Target, a bacterial HEPN domain-containing protein: MTKDEHIRYWLQGAGHDLKAAESLFESKKYDWCLFIAHLVLEKAIKAIFALKHDKVPPKTHNLVKLAEQSLIELTDERQIFFDEVNDFNLEVRYPDFKHDFYNSCTKDFTEMYFNKIKENYQWLKSLIESGK

Starting nanobody: QVQLQESGGGLVQAGGSLRLSCAASGRTSGLSTMGWFRQAPGKEREFVTAILWIGGSTNYADSVKGRFTISRDNAKNTAYLQMNSLKPEDTAVYYCAGLVRVLSGGSRFKFYWGQGTQVTVSS

The site is mostly helical. Target residues F109, M112 and Y113 form a hydrophobic patch, alongside the aromatics F81, F88, F97 and F101 and an acidic stretch containing D83, E84 and D87. The nanobody meets it with all three CDRs and part of its framework. Numbering is sequential along each chain, not by an antibody scheme.

Every structure and binding outcome here is computed, and none is measured. Each mutant is made from the current lead and compared with it, beginning with the starting nanobody.

## Mutant 1: R108P

R108P in CDR3 is predicted to destabilize the complex. The arginine only grazes target E91, so there is little contact to lose, yet the mutant has no reliable pose. Proline may restrict the loop's backbone in an unhelpful way.

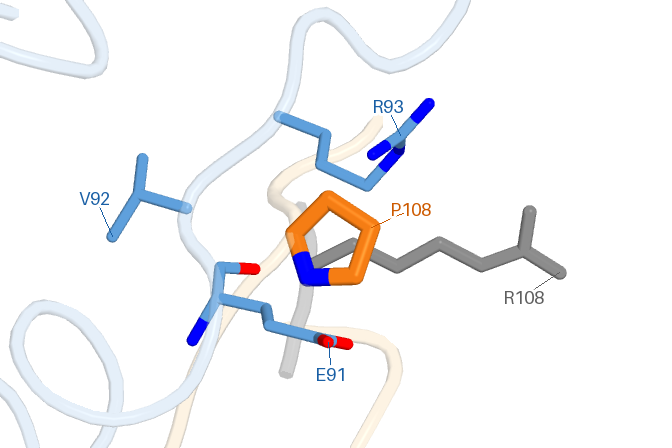
R108P near target E91, V92 and R93, with the old side chain gray, the new one orange and target residues blue. Here and below, any dashes link polar atoms that lie close in one sampled model; the text goes by what most predictions agree on, which may be fewer bonds.

## Mutant 2: L52E

With L52E in CDR2, computed binding goes down. Leucine rests against target M112 and Y113, whereas the glutamate version cannot be placed with confidence. Burying a charge on this hydrophobic patch probably costs too much.

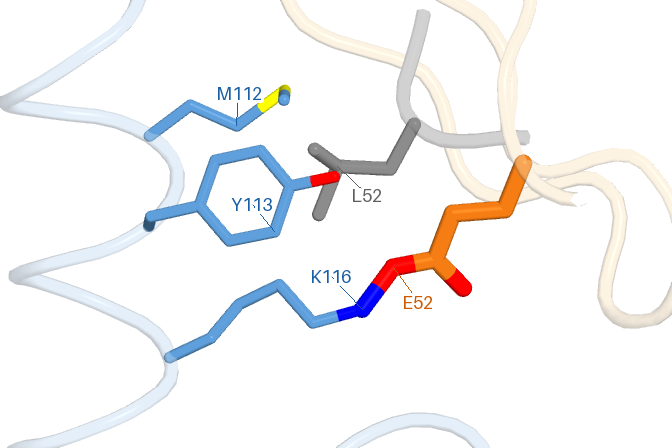
L52E beside target M112, Y113 and K116.

## Mutant 3: G35D and F111Y

Predicted affinity is lower with G35D in CDR1 and F111Y in CDR3. Binder G35 lightly touches target F109, while binder F111 packs against target Y102, C105 and F109. Both substitutions bring polar groups toward the same ring, and either could explain why no dependable pose emerges.

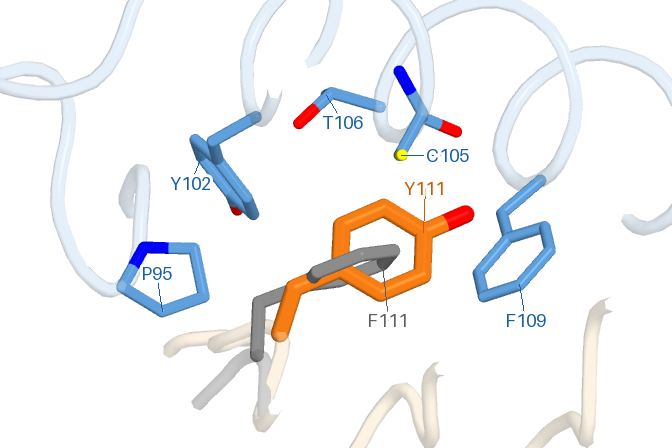
F111Y with target Y102, C105, T106 and F109.

## Mutant 4: T33I and R108H

Together, T33I in CDR1 and R108H in CDR3 are expected to enhance affinity. Isoleucine gives up threonine's hydrogen bond to target Y113 but packs against that ring as well as target F109. Histidine replaces a marginal contact with target E91 by packing against target L90 and F97. Better nonpolar contact at either position could be responsible. Both substitutions enter the current lead.

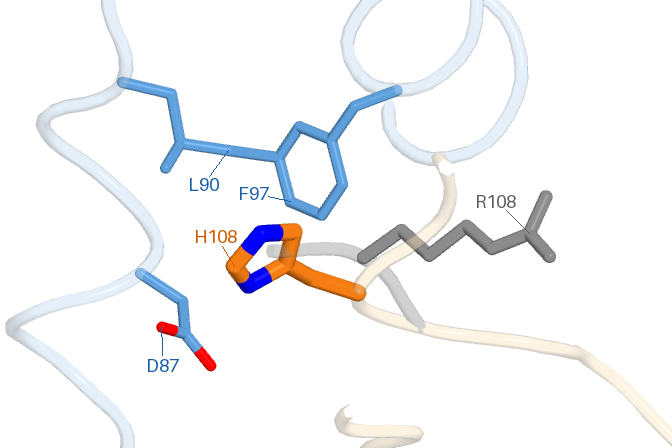
R108H near target D87, L90 and F97.

## Mutant 5: G55R and S107N

Computed binding falls sharply with G55R in CDR2 and S107N in CDR3. In the lead, binder G55 brushes target E77 and binder S107 sits against target D100. An arginine near a glutamate looks attractive, but the mutant gives no trustworthy pose to support a salt bridge. One or both loops may need the smaller residue.

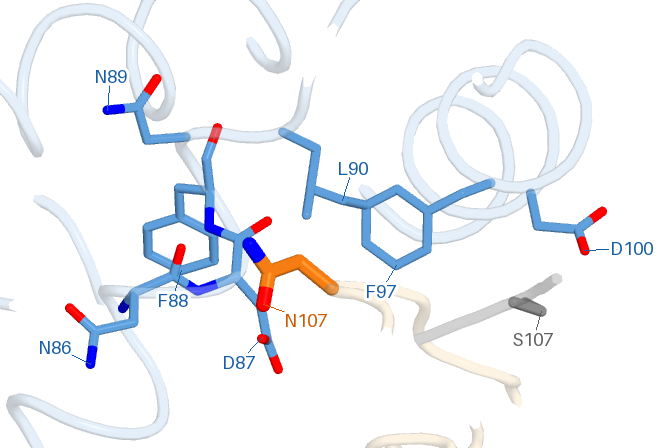
S107N among target D87, L90, F97 and D100.

## Mutant 6: S32T and L52V

S32T in CDR1 plus L52V is predicted to destabilize the complex severely. The lead's serine hydrogen-bonds to target E84 and Y113, and its leucine reaches target M112, Y113 and K116. The shorter valine may fall short of that surface, though the new pose is uncertain and the two effects are not separated.

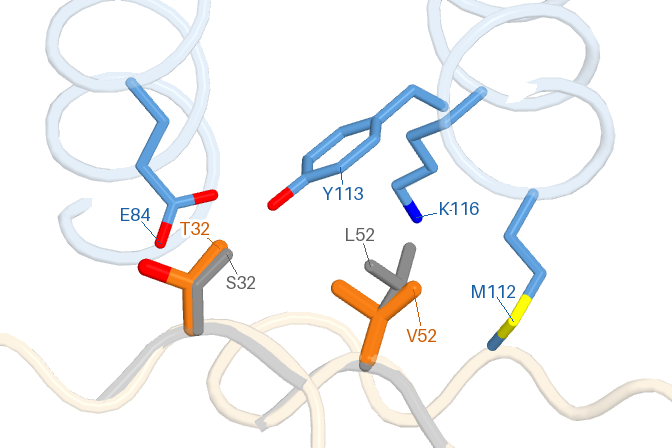
L52V and S32T with target E84, M112, Y113 and K116.

## Mutant 7: I54N and F109I

Predicted affinity is much lower for I54N in CDR2 combined with F109I in CDR3. Binder I54 lies against target E77 and I80, and the binder's own F109 against target F88 and F101. Each substitution removes hydrophobic surface, which plausibly accounts for the lack of a well-defined complex.

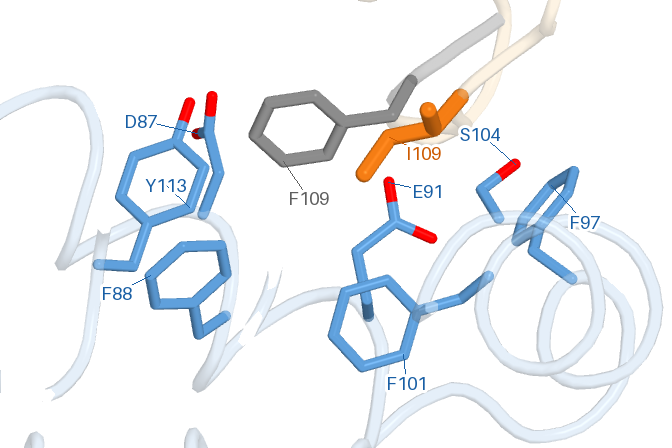
Binder F109I near target F88, F97, F101 and Y113.

## Mutant 8: I33W

I33W is expected to reduce affinity greatly. Isoleucine fits against target F109 and Y113, but with tryptophan the nanobody finds no convincing placement. A space that accommodates threonine or isoleucine is probably too tight for an indole.

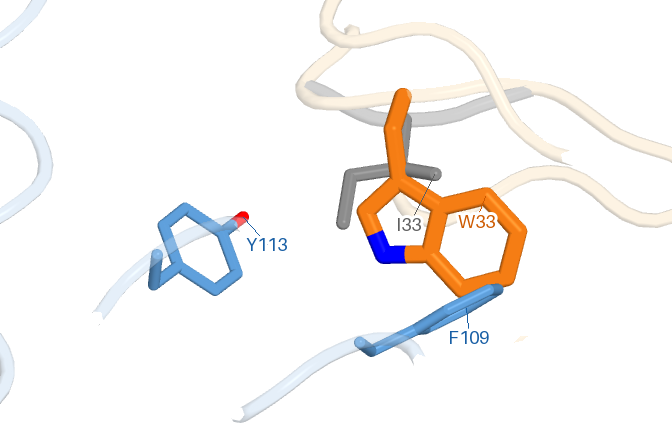
I33W beside target F109 and Y113.

## Mutant 9: R101P

R101P in CDR3 sends computed binding far down. The arginine runs along target E84 and D87 and forms a salt bridge with D87. Proline removes that charge and constrains the backbone, and either change could be why the pose becomes unreliable.

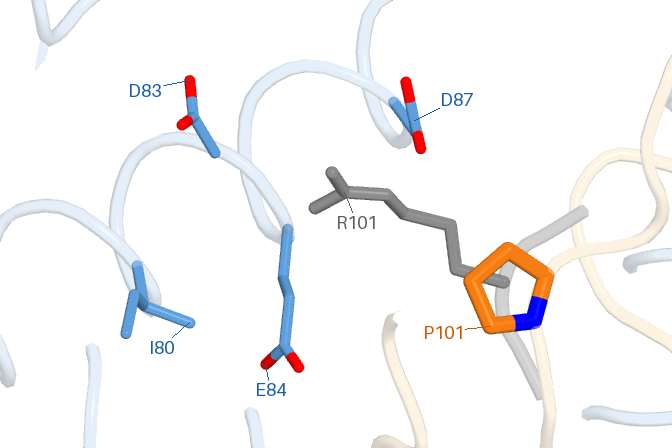
R101P with target I80, D83, E84 and D87.

## Mutant 10: L52F

L52F is predicted to stabilize the complex. Phenylalanine keeps leucine's contacts with target M112, Y113 and K116 and also reaches target F81. Elsewhere, binder F109 gains packing against target E84. The larger ring seems to fill the hydrophobic site more completely, and it joins the current lead.

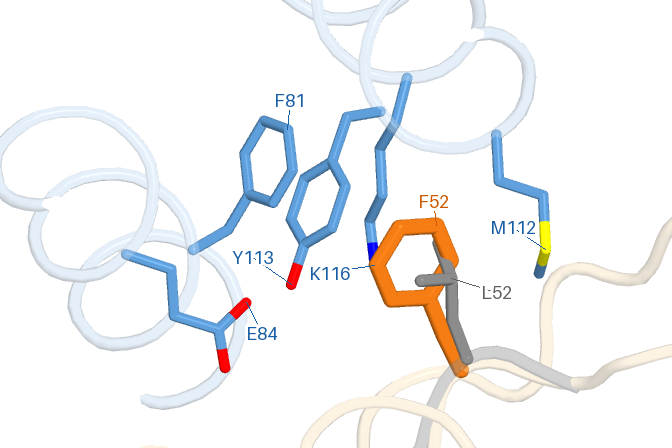
L52F among target F81, M112, Y113 and K116.

## Mutant 11: F109W

Computed binding goes up with the binder substitution F109W. The phenylalanine packs against target E84, D87 and F88, with a backbone hydrogen bond to E91. Tryptophan keeps target E84 and D87, exchanges the other contacts for target F101 and Y113, and hydrogen-bonds to D87. An indole offers both a broad ring and an NH donor, which likely suits this border between aromatic and acidic residues. The substitution is carried forward.

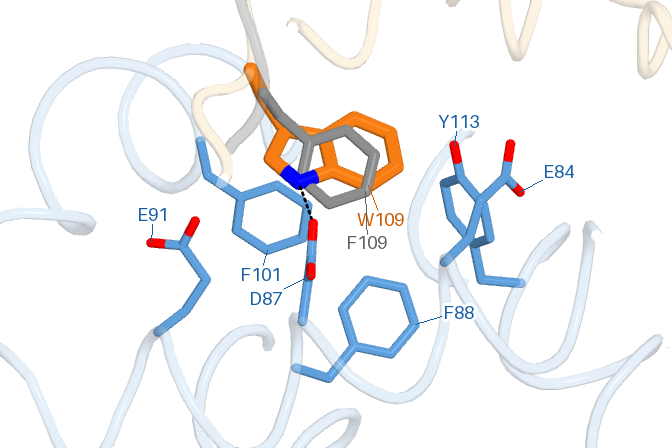
Binder F109W with target E84, D87, F88, F101 and Y113.

## Mutant 12: I51P

With I51P in CDR2, predicted affinity is far lower. The isoleucine makes only glancing contact with target M112, so direct contacts do not explain the loss of a credible pose. Proline may distort the strand that positions binder F52.

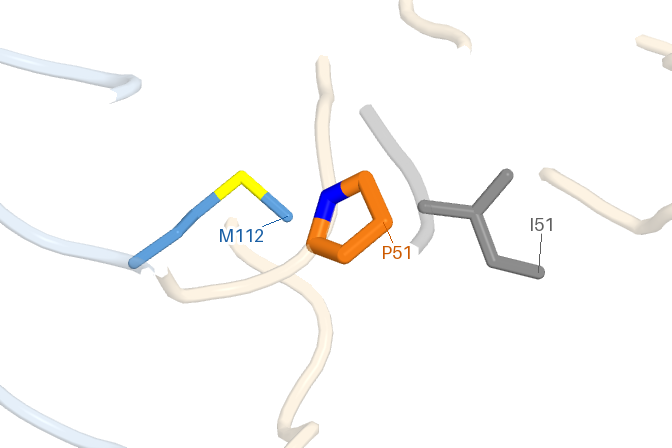
I51P near target M112.

## Mutant 13: G55A and L99R

G55A and the CDR3 substitution L99R are expected to reduce affinity steeply. Binder G55 hardly meets target E77, while binder L99 packs against target F109 and Y113. The mutant's placement is unresolved. A charge pushed into the hydrophobic patch is the likelier cause, but losing the glycine may also matter.

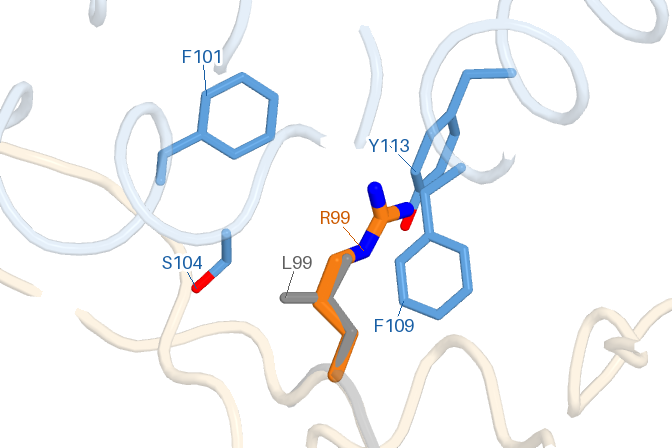
L99R beside target F101, S104, F109 and Y113.

## Mutant 14: F52Y

F52Y is predicted to destabilize the complex strongly. Tyrosine still contacts target Y113 and K116, and it gains packing and a hydrogen bond with E84, but it loses target F81 and M112. The hydroxyl appears to draw the ring out of its hydrophobic seat. A new hydrogen bond does not necessarily repay the packing it displaces.

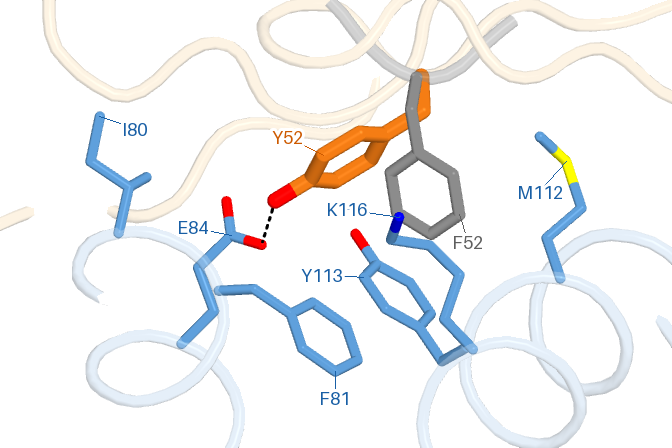
F52Y with target F81, E84, M112, Y113 and K116.

## Mutant 15: R101Q and G106S

Computed binding drops a long way with R101Q and G106S, both in CDR3. The lead's R101 packs against target D83 and E84, hydrogen-bonds to the D83 backbone and forms a salt bridge with D87. Binder G106 has no persistent target contact. No clear pose remains, plausibly because glutamine cannot supply the salt bridge, although serine could also alter the loop.

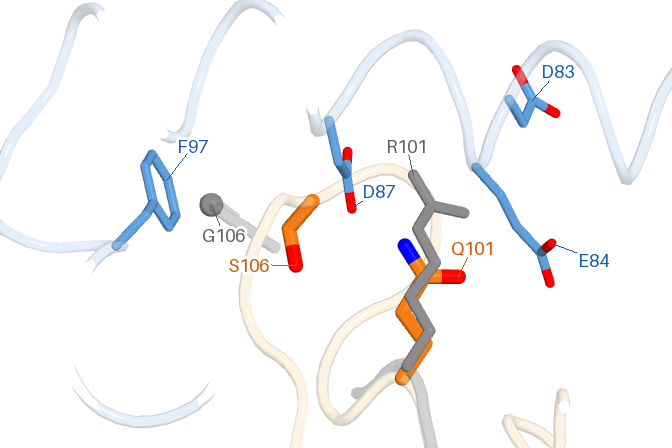
R101Q and G106S near target D83, E84, D87 and F97.

## Mutant 16: S32T and F111M

Predicted affinity is higher with S32T and F111M. Binder F111 contacts target S104 and F109, and methionine keeps both while adding target C105 and T106, perhaps because a flexible chain follows that surface better. Threonine loses serine's hydrogen bonds to target E84 and Y113 and only skims them.

Elsewhere, binder F37 gains target T106 and binder R101 adds a salt bridge to target D83, while binder I54 loses target I80 and binder L99 loses target Y113. The contacts point toward methionine as the helpful change, but neither substitution is tested alone. Both pass into the current lead.

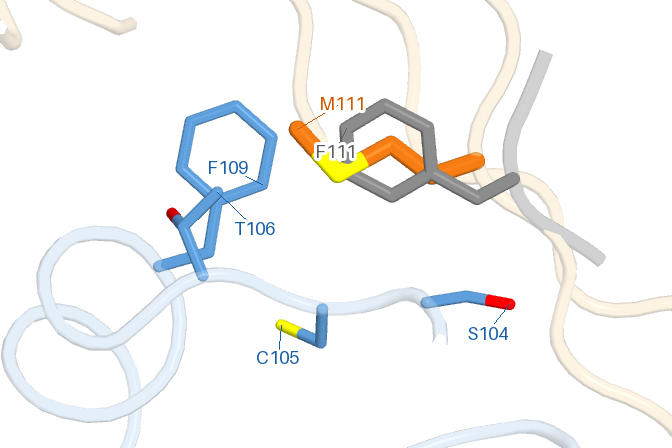
F111M beside target S104, C105, T106 and F109.

## Mutant 17: G35D and F52Y

Pairing G35D with F52Y is expected to reduce affinity heavily. Binder G35 sits at the edge of target F109, and binder F52 covers target F81, M112, Y113 and K116. The mutant has no settled pose. F52Y is already very unfavorable alone in mutant 14, so the aspartate's share is unknown.

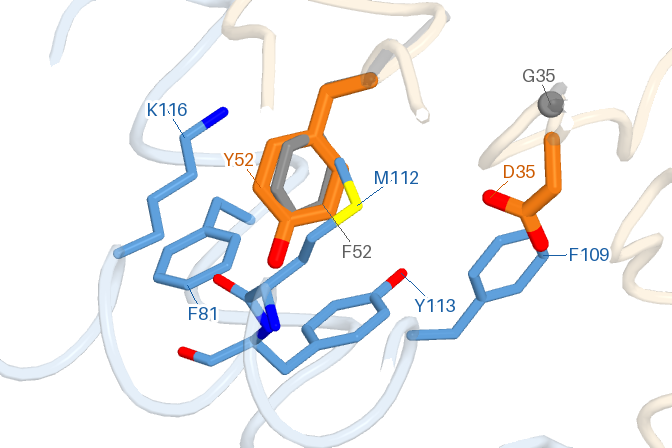
F52Y and G35D with target F81, F109, M112, Y113 and K116.

## What this target wants

The best design is mutant 16, which carries S32T, T33I, L52F, R108H, F109W and F111M. Its modelled interface is confident, and its predicted affinity is far higher than that of the starting nanobody.

Final sequence: QVQLQESGGGLVQAGGSLRLSCAASGRTSGLTIMGWFRQAPGKEREFVTAIFWIGGSTNYADSVKGRFTISRDNAKNTAYLQMNSLKPEDTAVYYCAGLVRVLSGGSHWKMYWGQGTQVTVSS

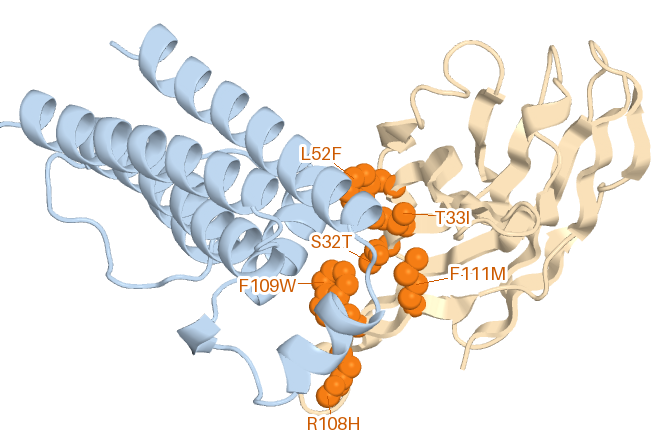
The final complex, with the target pale blue, the binder pale orange and side chains that differ from the start as orange spheres.

The predictions favor closely fitted nonpolar side chains over target F109, M112 and Y113. Binder I33, F52, L99 and M111 provide this cover, helped by F37 and A50. At binder position 52, phenylalanine does best of the residues tried, extending the packing to target F81 without adding a polar group.

Along the acidic stretch, they favor positive charge and hydrogen-bond donors. Binder R101 pairs with target D83 and D87, and binder W109 donates a hydrogen bond to D87 while packing against target F97, F101 and Y113. Binder S107 and H108 add hydrogen bonds to target D87 and D100, respectively.

The same predictions argue against glutamate or tyrosine at binder position 52, tryptophan at 33, and proline at 51, 101 or 108. Charge at binder positions 35 or 99, a neutral residue at 101, less hydrophobic surface at 54 or 109, and replacing G55 also look unfavorable, though that evidence rests mainly on paired substitutions.